The starting design was an antibody Fv modelled against the thiamine biosynthesis protein ThiS from Aliidiomarina minuta. Its VH domain lay across a short helix and the neighbouring loops, while VL met an adjacent loop surface.

Target sequence: MIAQLVLFIIRRFPVQIIFNQQRLEISTGLSISALLEQQNIPIQGVAVAVNNEVIPRSLWQEVGIQEQDQVAVFQAVAGG

Starting design: VH: QVQLQESGPGLVAPSQSLSITCTVSGFSLSYFPVNWVRQPPGKGLEWLGMIRSNGNAYYNSALKSRLSISKDNSKSQVFLKMNSLHTDDTARYYCARDIGAGMAYWGQGTTVTVSS VL: DIVLTQSPASLSASVGETVTITCRASGNIYDALAWYQQKQGKSPQLLVYYASTLADGVPSRFSGSGSGTQYSLKINSLQPDDFGSYYCQHHNTPPTFGGGTKLEIK

Predicted complex (target, then binder):
Amino acid sequence: MIAQLVLFIIRRFPVQIIFNQQRLEISTGLSISALLEQQNIPIQGVAVAVNNEVIPRSLWQEVGIQEQDQVAVFQAVAGG
Amino acid sequence: QVQLQESGPGLVAPSQSLSITCTVSGFSLSYFPVNWVRQPPGKGLEWLGMIRSNGNAYYNSALKSRLSISKDNSKSQVFLKMNSLHTDDTARYYCARDIGAGMAYWGQGTTVTVSS
Amino acid sequence: DIVLTQSPASLSASVGETVTITCRASGNIYDALAWYQQKQGKSPQLLVYYASTLADGVPSRFSGSGSGTQYSLKINSLQPDDFGSYYCQHHNTPPTFGGGTKLEIK
């Protein structure tokens, strides 16, 4: 069946990262913004860290995710 | 605006070490990787290595034993060191900011000549 | 490590012509390919990334295409300002450059 053949021809994503402590394969050249969209993560009240560095929201379209990056997405809770 | 500028010694003797500084502005080294690329006269581009935002450095496998890349985020500087120079290391050396999909911002490059 | 083979190594063409430069990868690079233009005496400039996305400010007469191991840069209606060298680059880890293509305008 054609649908079954398509399932067996699975594209391999070339980039492996740690996303919220789990291995994830992604396309090359993803920005933080693109990664969040791909993972269907609502961006309201969310903070993102890459390799333990919190990345300002204004840079999410510019900062690219690279091989073996550790990406953490978490709720940004104001201390007040 | 994003800017990168290389500063190096110009002339270096064989067997000595090369040190080049890349000074950046308009972005933070805490958020972006920086690459080093060289170009011998009349020849193509050769990737030397990169330093990621977290400080981990990666190197061209053919040159790894001779290369060291480090940075000082507070000074907005990235450093390239290459040991055991020979005349084939004569080149223009560039630093460039990577955006994950290519090197969108380049310095003007600095020429290093390895000669006795 | 991925090896990129560019062809041709050099070519001459007239203003107004259309040319195509090719880049072949030694293995699948999943569209992780950039193209750079370098005019004599200047730093490289990014033209195309992710195989087919034009960088900001690049004229639409430039286009990138390809997939897998075969990629191309096409330049329509060559202008005198297009003279220089062109490099492909695999921009995943580790990055590697092709050998370059020198474009001479007749």
């Amino acid at each position: 069946m054609i649908a079954q053949l398509v399932l067996f021809i699975i594209r391999r994503f070339p980039v492996q990262i740690i996303f919220n402590q789990q291995r994830l394969e992604i396309s090359t050249g993803l920005s933080i913004s693109a990664l969040l969209e791909q993972q269907n993560i609502p961006i309201q009240g969310v903070a993102v860290a890459v390799n333990n560095e919190v990345i300002p929201r204004s840079l999410w379209q510019e900062v690219g995710i690279q091989e073996q990056d550790q990406v953490a997405v978490f709720q940004a809770v104001a201390g007040g | 605006q994003v800017q990168l500028q290389e500063s190096g010694p110009g002339l270096v003797a064989p067997s000595q070490s090369l040190s080049i500084t890349c000074t950046v502005s308009g972005f933070s080294l805490s958020y972006f990787p920086v690459n080093w690329v060289r170009q011998p006269p009349g020849k193509g581009l050769e990737w030397l290595g990169m330093i990621r935002s977290n400080g981990n450095a990666y190197y061209n496998s053919a040159l790894k034993s001779r290369l060291s890349i480090s940075k000082d985020n507070s000074k907005s500087q990235v450093f390239l060191k290459m040991n055991s120079l020979h005349t084939d290391d004569t080149a223009r050396y560039y630093c460039a900011r990577d955006i994950g999909a290519g090197m969108a911002y380049w310095g003007q490059g600095t020429t290093v000549t390895v000669s006795s | 490590d991925i090896v990129l083979t560019q062809s041709p190594a050099s070519l001459s063409a007239s203003v107004g012509e259309t040319v195509t430069i090719t880049c072949r990868a030694s293995g699948n690079i999943y569209d992780a390919l950039a193209w750079y233009q370098q005019k004599q005496g200047k730093s490289p400039q990014l033209l195309v990334y992710y195989a087919s996305t034009l960088a900001d400010g690049v004229p639409s007469r430039f286009s990138g295409s390809g997939s897998g191991t075969q990629y191309s840069l096409k330049i329509n209606s060559l202008q005198p300002d297009d003279f220089g060298s062109y490099y492909c680059q695999h921009h995943n880890t580790p990055p590697t450059f092709g050998g370059g293509t020198k474009l001479e305008i007749k």

All structures and effects on binding came from computation and are best read as informed estimates, since nothing was measured. Numbering is sequential along each chain; binder residues are marked VH or VL, and unmarked residues belong to the target.

In CDR-H1, VH Ser30 touched Glu53, VH Tyr31 lay against Glu53, Ile55, Pro56 and Leu59, and VH Phe32 rested on Glu62 and Val63. In CDR-H2, VH Arg52 formed a salt bridge with Asp69 and a hydrogen bond to the Glu67 backbone, and VH Asn54 met Asn51. VH Arg97 in CDR-H3 paired with Glu62. VL Tyr30 covered Pro14, and VL Ala32 and VL Tyr50 flanked Thr28. Each round mutated the best design so far, termed the parent.

Round 1 introduced VL Tyr50Arg in CDR-L2, which was predicted to raise binding substantially. The tyrosine had rested on Thr28, whereas the arginine lay against Gly29, and VH Ala101 also reached that glycine. A long, flexible side chain may have fitted this loop better than a rigid ring. The variant became the parent.

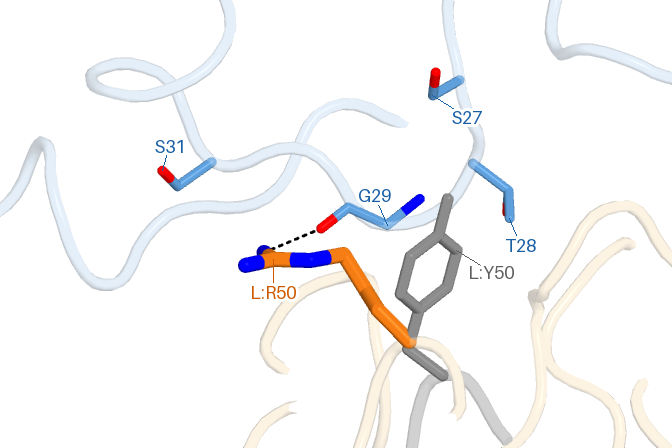
VL Tyr50Arg beside Thr28 and Gly29, with the old side chain gray, the new one orange and target residues blue. In every panel, a dashed line is a polar contact in that particular model; the description keeps to bonds found in a majority of the models.

Under the round 2 variant, VH Gly100Gln in CDR-H3, interaction with the target was predicted to be essentially unaffected. The glycine had only grazed Gly29, Gly64 and Gln66. Glutamine reached Ser31, but VH Ala101 left Gly29, so gain and loss may have cancelled. The parent was retained.

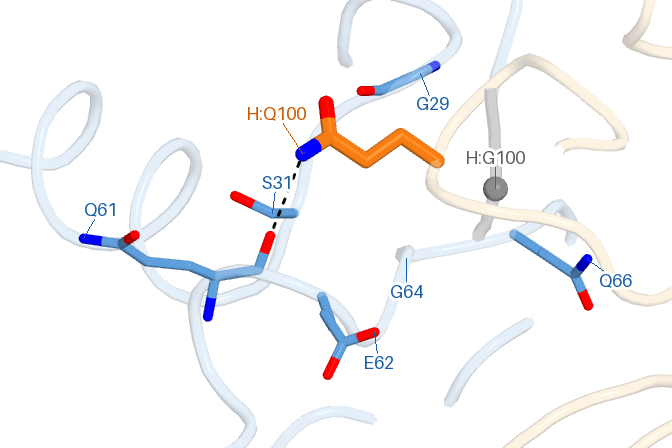
VH Gly100Gln near Gly29, Ser31 and Gln66.

Round 3 combined VH Ser30Thr, VH Asp98Asn and VL Ala32Leu, a large predicted setback. The original residues had lain by Glu53, Gln66 and Thr28, respectively, but the variant could not be placed reliably on the target. Leucine may have crowded Thr28, though there were no dependable contacts to confirm this.

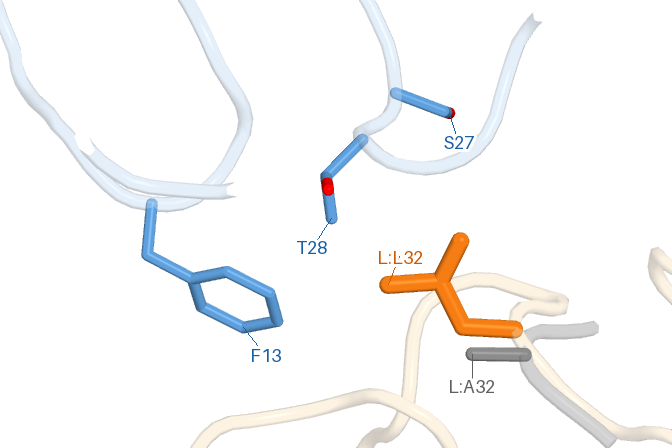
VL Ala32Leu near Phe13, Ser27 and Thr28.

In round 4, VH Asn54Gly, VH Asp98Ala and VL Arg50Thr together lowered predicted binding. VH Gly54 gave up a faint contact with Asn51, and VH Ala98 brushed Glu62 instead of Gln66. VL Thr50 only skimmed the loop where arginine had packed. VH Gly100 gained a backbone hydrogen bond with Glu62, apparently too little to compensate for the shortened side chains.

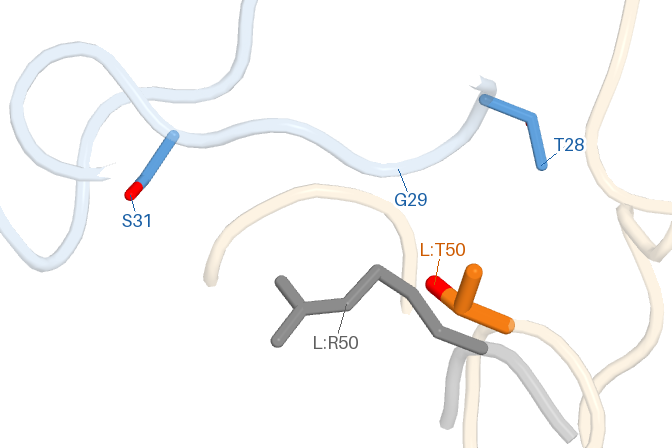
VL Arg50Thr beside Thr28, Gly29 and Ser31.

With VH Tyr31Phe, VH Pro33Asp and VL Pro95Arg in round 5, interaction was predicted to be favoured. VH Phe31 kept the tyrosine's contacts. The prolines had made little or no contact, whereas VH Asp33 and VL Arg95 both hydrogen-bonded to Gln66, whose amide can donate and accept such bonds. These plausibly outweighed the loss of the bond from VH Arg52 to the Glu67 backbone, although no mutation was tested alone. All three were carried forward.

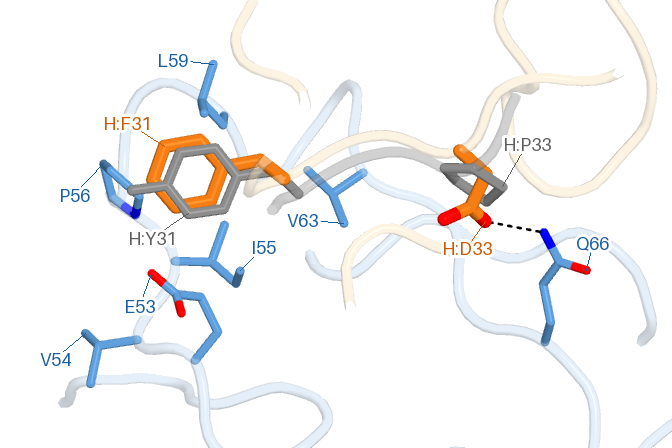
VH Tyr31Phe and VH Pro33Asp with Glu53, Ile55, Pro56, Leu59 and Gln66.

Round 6 tested VH Gly100Gln on the new parent, and it was a predicted setback. Where glycine had made only glancing contacts, glutamine met Ser31 and hydrogen-bonded to the Gln61 backbone, while its main chain bonded to that of Glu62. VH Ile99 also settled on Glu62. However, VH Ala101 left Gly29, and the hydrogen bonds from VL Arg50 to the Thr28 backbone and from VL Arg95 to Gln66 disappeared. Gripping the helix seemed to cost contacts elsewhere.

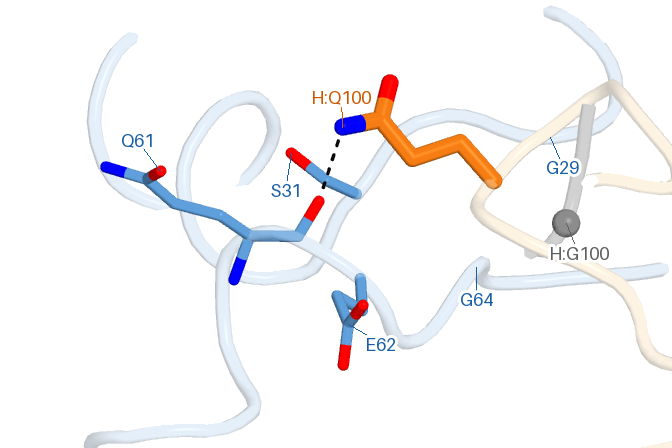
VH Gly100Gln near Ser31, Gln61 and Glu62, with the old binder laid onto the new pose.

In round 7, VH Phe32Tyr, VH Gly100Ser and VL Arg50Gln were computed to weaken binding. VH Tyr32 kept the ring's packing and added a hydrogen bond to Glu62, and VH Ser100 bonded to the Gly29 and Glu62 backbones. VL Gln50, however, lost the arginine's hold on Thr28 and Gly29. VL His91 and VL Asn92 also released Thr28, and VL Arg95 lost Gln66, suggesting that a loosened VL outweighed the VH gains.

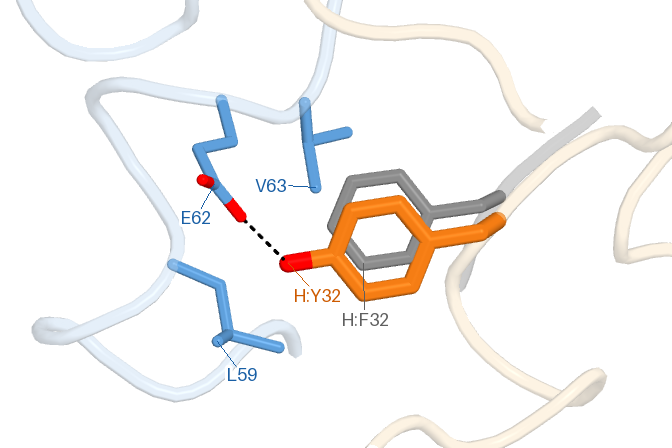
VH Phe32Tyr against Leu59, Glu62 and Val63.

Under the round 8 combination of VH Ser30Lys, VH Asp33Thr, VH Met50Leu and VL Asn92Leu, interaction was predicted to be disfavoured. VH Lys30 formed a salt bridge with Glu53, and VH Arg52 regained the Glu67 backbone. Yet Gln66 lost its packing against VH Met50 and its hydrogen bonds to VH Asp33 and VL Arg95, while VL Leu92 could not reproduce the asparagine's bond to Thr28. Stripping these polar residues of partners probably cost more than the new ion pair supplied.

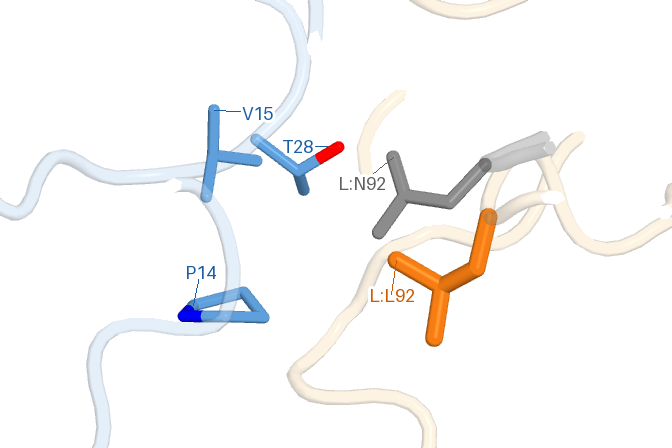
VL Asn92Leu near Pro14, Val15 and Thr28.

Round 9 brought together VH Phe31Arg, VH Phe32Met, VH Met50Leu and VL Tyr30His, a major predicted setback. VH Arg31 paired with Glu53 and bonded to the Val54 backbone but no longer covered Leu59. VH Met32 lost Glu62, VH Leu50 drew back from Gln66, and VL His30 kept Pro14 without Arg12. VL Arg50 and VL His91 also lost contacts with Thr28. New polar bonds, including one from VH Tyr105 to Glu62, apparently could not replace broad aromatic packing.

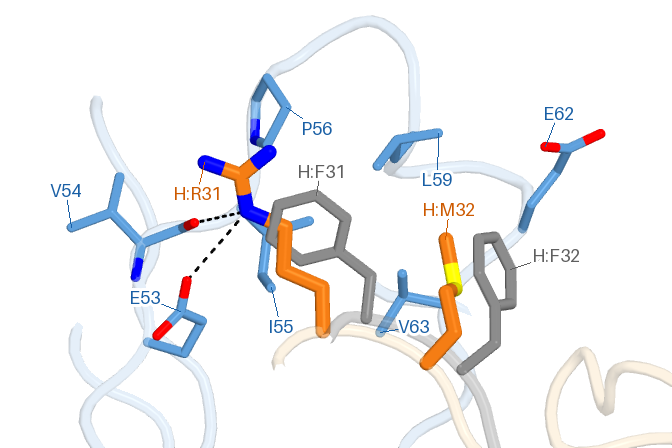
VH Phe31Arg and VH Phe32Met with Glu53, Val54, Leu59 and Glu62.

In round 10, VH Phe31Tyr, VH Asp98Leu, VH Ile99Val and VH Gly100Gln raised predicted binding. The restored VH Tyr31 covered the same patch as phenylalanine. VH Leu98 gave up a hydrogen bond to Gln66, and VH Val99 packed against Glu62, which isoleucine had only grazed. VH Gln100 engaged Ser31, Gln61 and Glu62 as in round 6, with the same losses elsewhere, so the contacts did not explain the opposite outcome. Removing an aspartate near the acidic Glu62 may have helped. All four mutations passed into the parent.

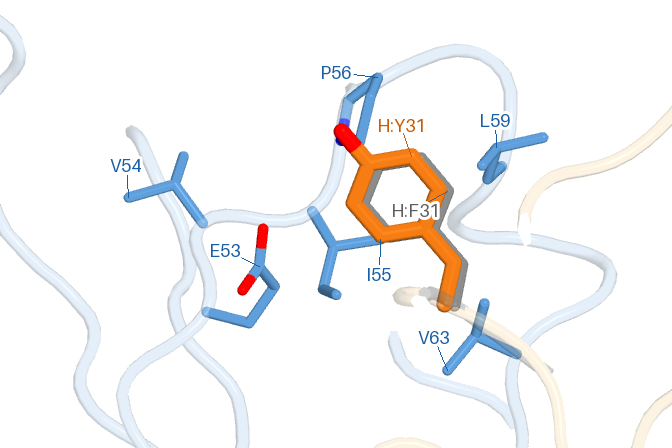
VH Phe31Tyr against Glu53, Ile55, Pro56 and Leu59.

Under VH Arg52Tyr, in round 11, interaction was predicted to be disfavoured. Tyrosine preserved the packing on Gln66 but could not form the salt bridge with Asp69. As the only mutation, it pointed fairly directly to the value of a positive charge here.

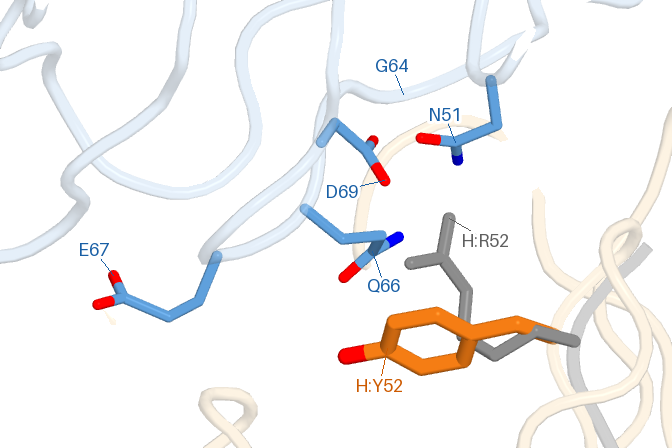
VH Arg52Tyr near Gln66, Glu67 and Asp69.

VH Ala101Leu, tested in round 12, was a predicted setback. Alanine had scarcely reached Gly29, whereas leucine pressed against Gly29 and Gln66, and VL Arg95 recovered its bond to Gln66. These gains did not account for the decline; bulk between two polar loops may have carried a cost of its own.

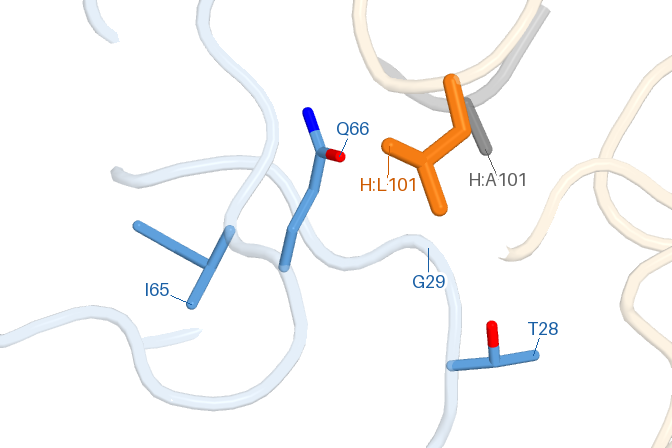
VH Ala101Leu beside Gly29 and Gln66.

In round 13, VH Ser30Lys, VH Tyr31Met and VH Val99Pro sharply lowered predicted binding. VH Lys30 moved onto Glu53 without a salt bridge, VH Met31 lost Leu59, and VH Pro99 left Glu62. VH Gln100 shifted to Gln66, abandoning Ser31 and its bonds to the helix. Proline restricts the backbone and may have reshaped CDR-H3, compounding the loss of the ring.

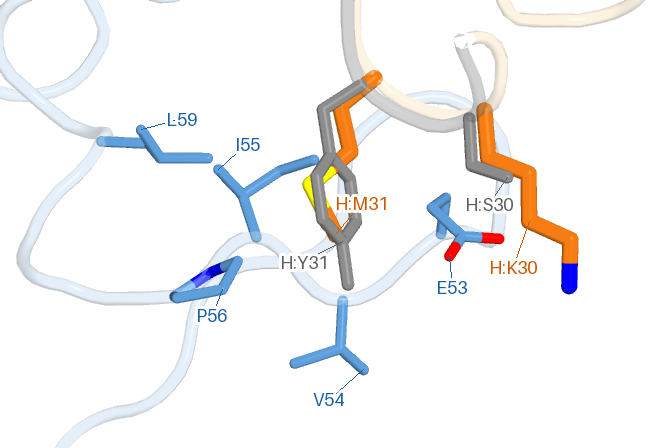
VH Tyr31Met and VH Ser30Lys with Glu53, Ile55, Pro56 and Leu59.

With VH Tyr31Leu, VH Asn54Ser and VH Gln100Tyr in round 14, interaction was predicted to be strongly disfavoured. VH Leu31 lost both Ile55 and Leu59, VH Ser54 no longer brushed Asn51, and VH Val99 left Glu62. VH Tyr100 preserved the glutamine's contacts, and VL Arg50 regained the Thr28 backbone, making reduced coverage of the hydrophobic patch the likeliest cause.

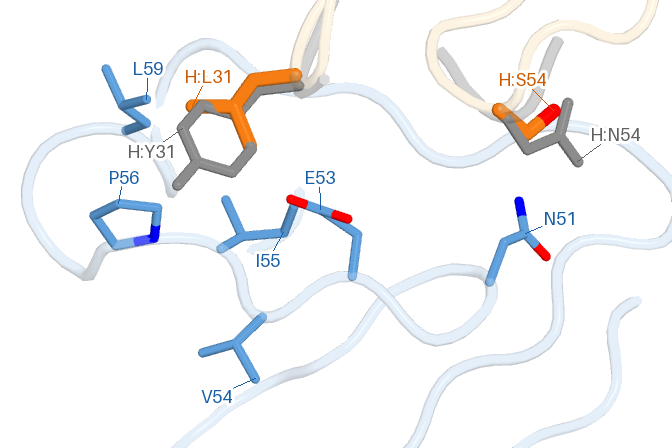
VH Tyr31Leu and VH Asn54Ser with Asn51, Glu53, Ile55, Pro56 and Leu59.

Round 15 combined VH Tyr31Arg, VH Gln100Arg, VL Tyr30Phe and VL Ala32Ser, a predicted setback. VH Arg100 kept the bonds to the helix, VL Phe30 stayed on Pro14, and VL Ser32 and VL Arg50 gained hydrogen bonds to Thr28. VH Ser30 bonded to Glu53, and VH Arg31 formed a salt bridge with it but again missed Leu59. That loss may have outweighed the added polar contacts.

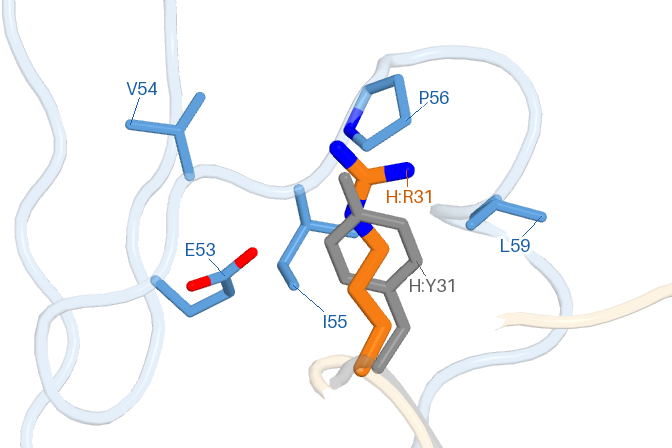
VH Tyr31Arg with Glu53, Ile55, Pro56 and Leu59.

In round 16, VH Ser30Leu kept predicted binding about steady. Leucine, like serine, only brushed Glu53, consistent with a position at the rim of the interface. The parent was retained.

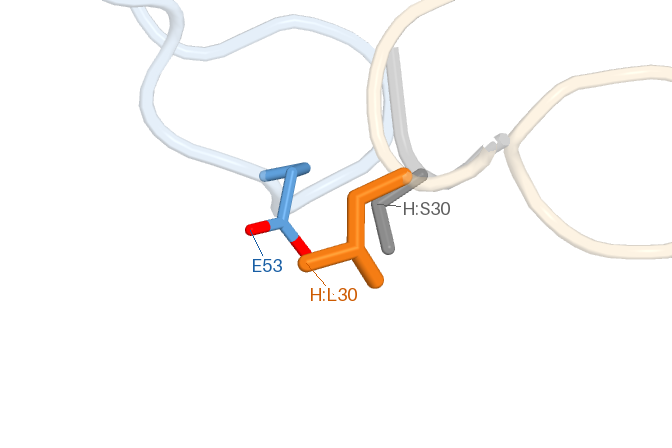
VH Ser30Leu beside Glu53.

The best design was therefore that of round 10, with a confidently modelled interface and far better predicted binding than the start. It carried VH Pro33Asp, VH Asp98Leu, VH Ile99Val, VH Gly100Gln, VL Tyr50Arg and VL Pro95Arg.

Final design: VH: QVQLQESGPGLVAPSQSLSITCTVSGFSLSYFDVNWVRQPPGKGLEWLGMIRSNGNAYYNSALKSRLSISKDNSKSQVFLKMNSLHTDDTARYYCARLVQAGMAYWGQGTTVTVSS VL: DIVLTQSPASLSASVGETVTITCRASGNIYDALAWYQQKQGKSPQLLVYRASTLADGVPSRFSGSGSGTQYSLKINSLQPDDFGSYYCQHHNTPRTFGGGTKLEIK

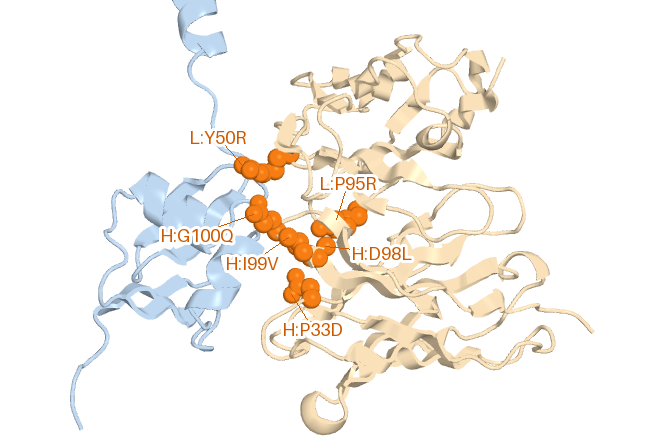
The final complex, with the target pale blue, the binder pale orange and side chains that differ from the start as orange spheres.

The predictions favoured aromatic rings at VH 31 and VH 32, covering the surface from Ile55 to Val63. Tyrosine and phenylalanine both served at VH 31, whereas every non-aromatic replacement lost Leu59 and fared worse, though always alongside other mutations. Around this patch, the preferred design set VH Arg52 against Asp69, VH Arg97 against Glu62 and VH Asp33 against Gln66. VH Val99 and VH Gln100 held the helix, although the glutamine brought no gain alone. In VL, Arg50 at the Thr28–Gly29 loop gave the clearest single improvement, accompanied by VL Ala32 and VL Asn92 at Thr28 and VL Tyr30 on Pro14. The predictions argued against removing the charge at VH 52 or placing leucine at VH 101 and, less directly, against proline at VH 99, shorter side chains at VL 50, and trading aromatic packing for a salt bridge to Glu53.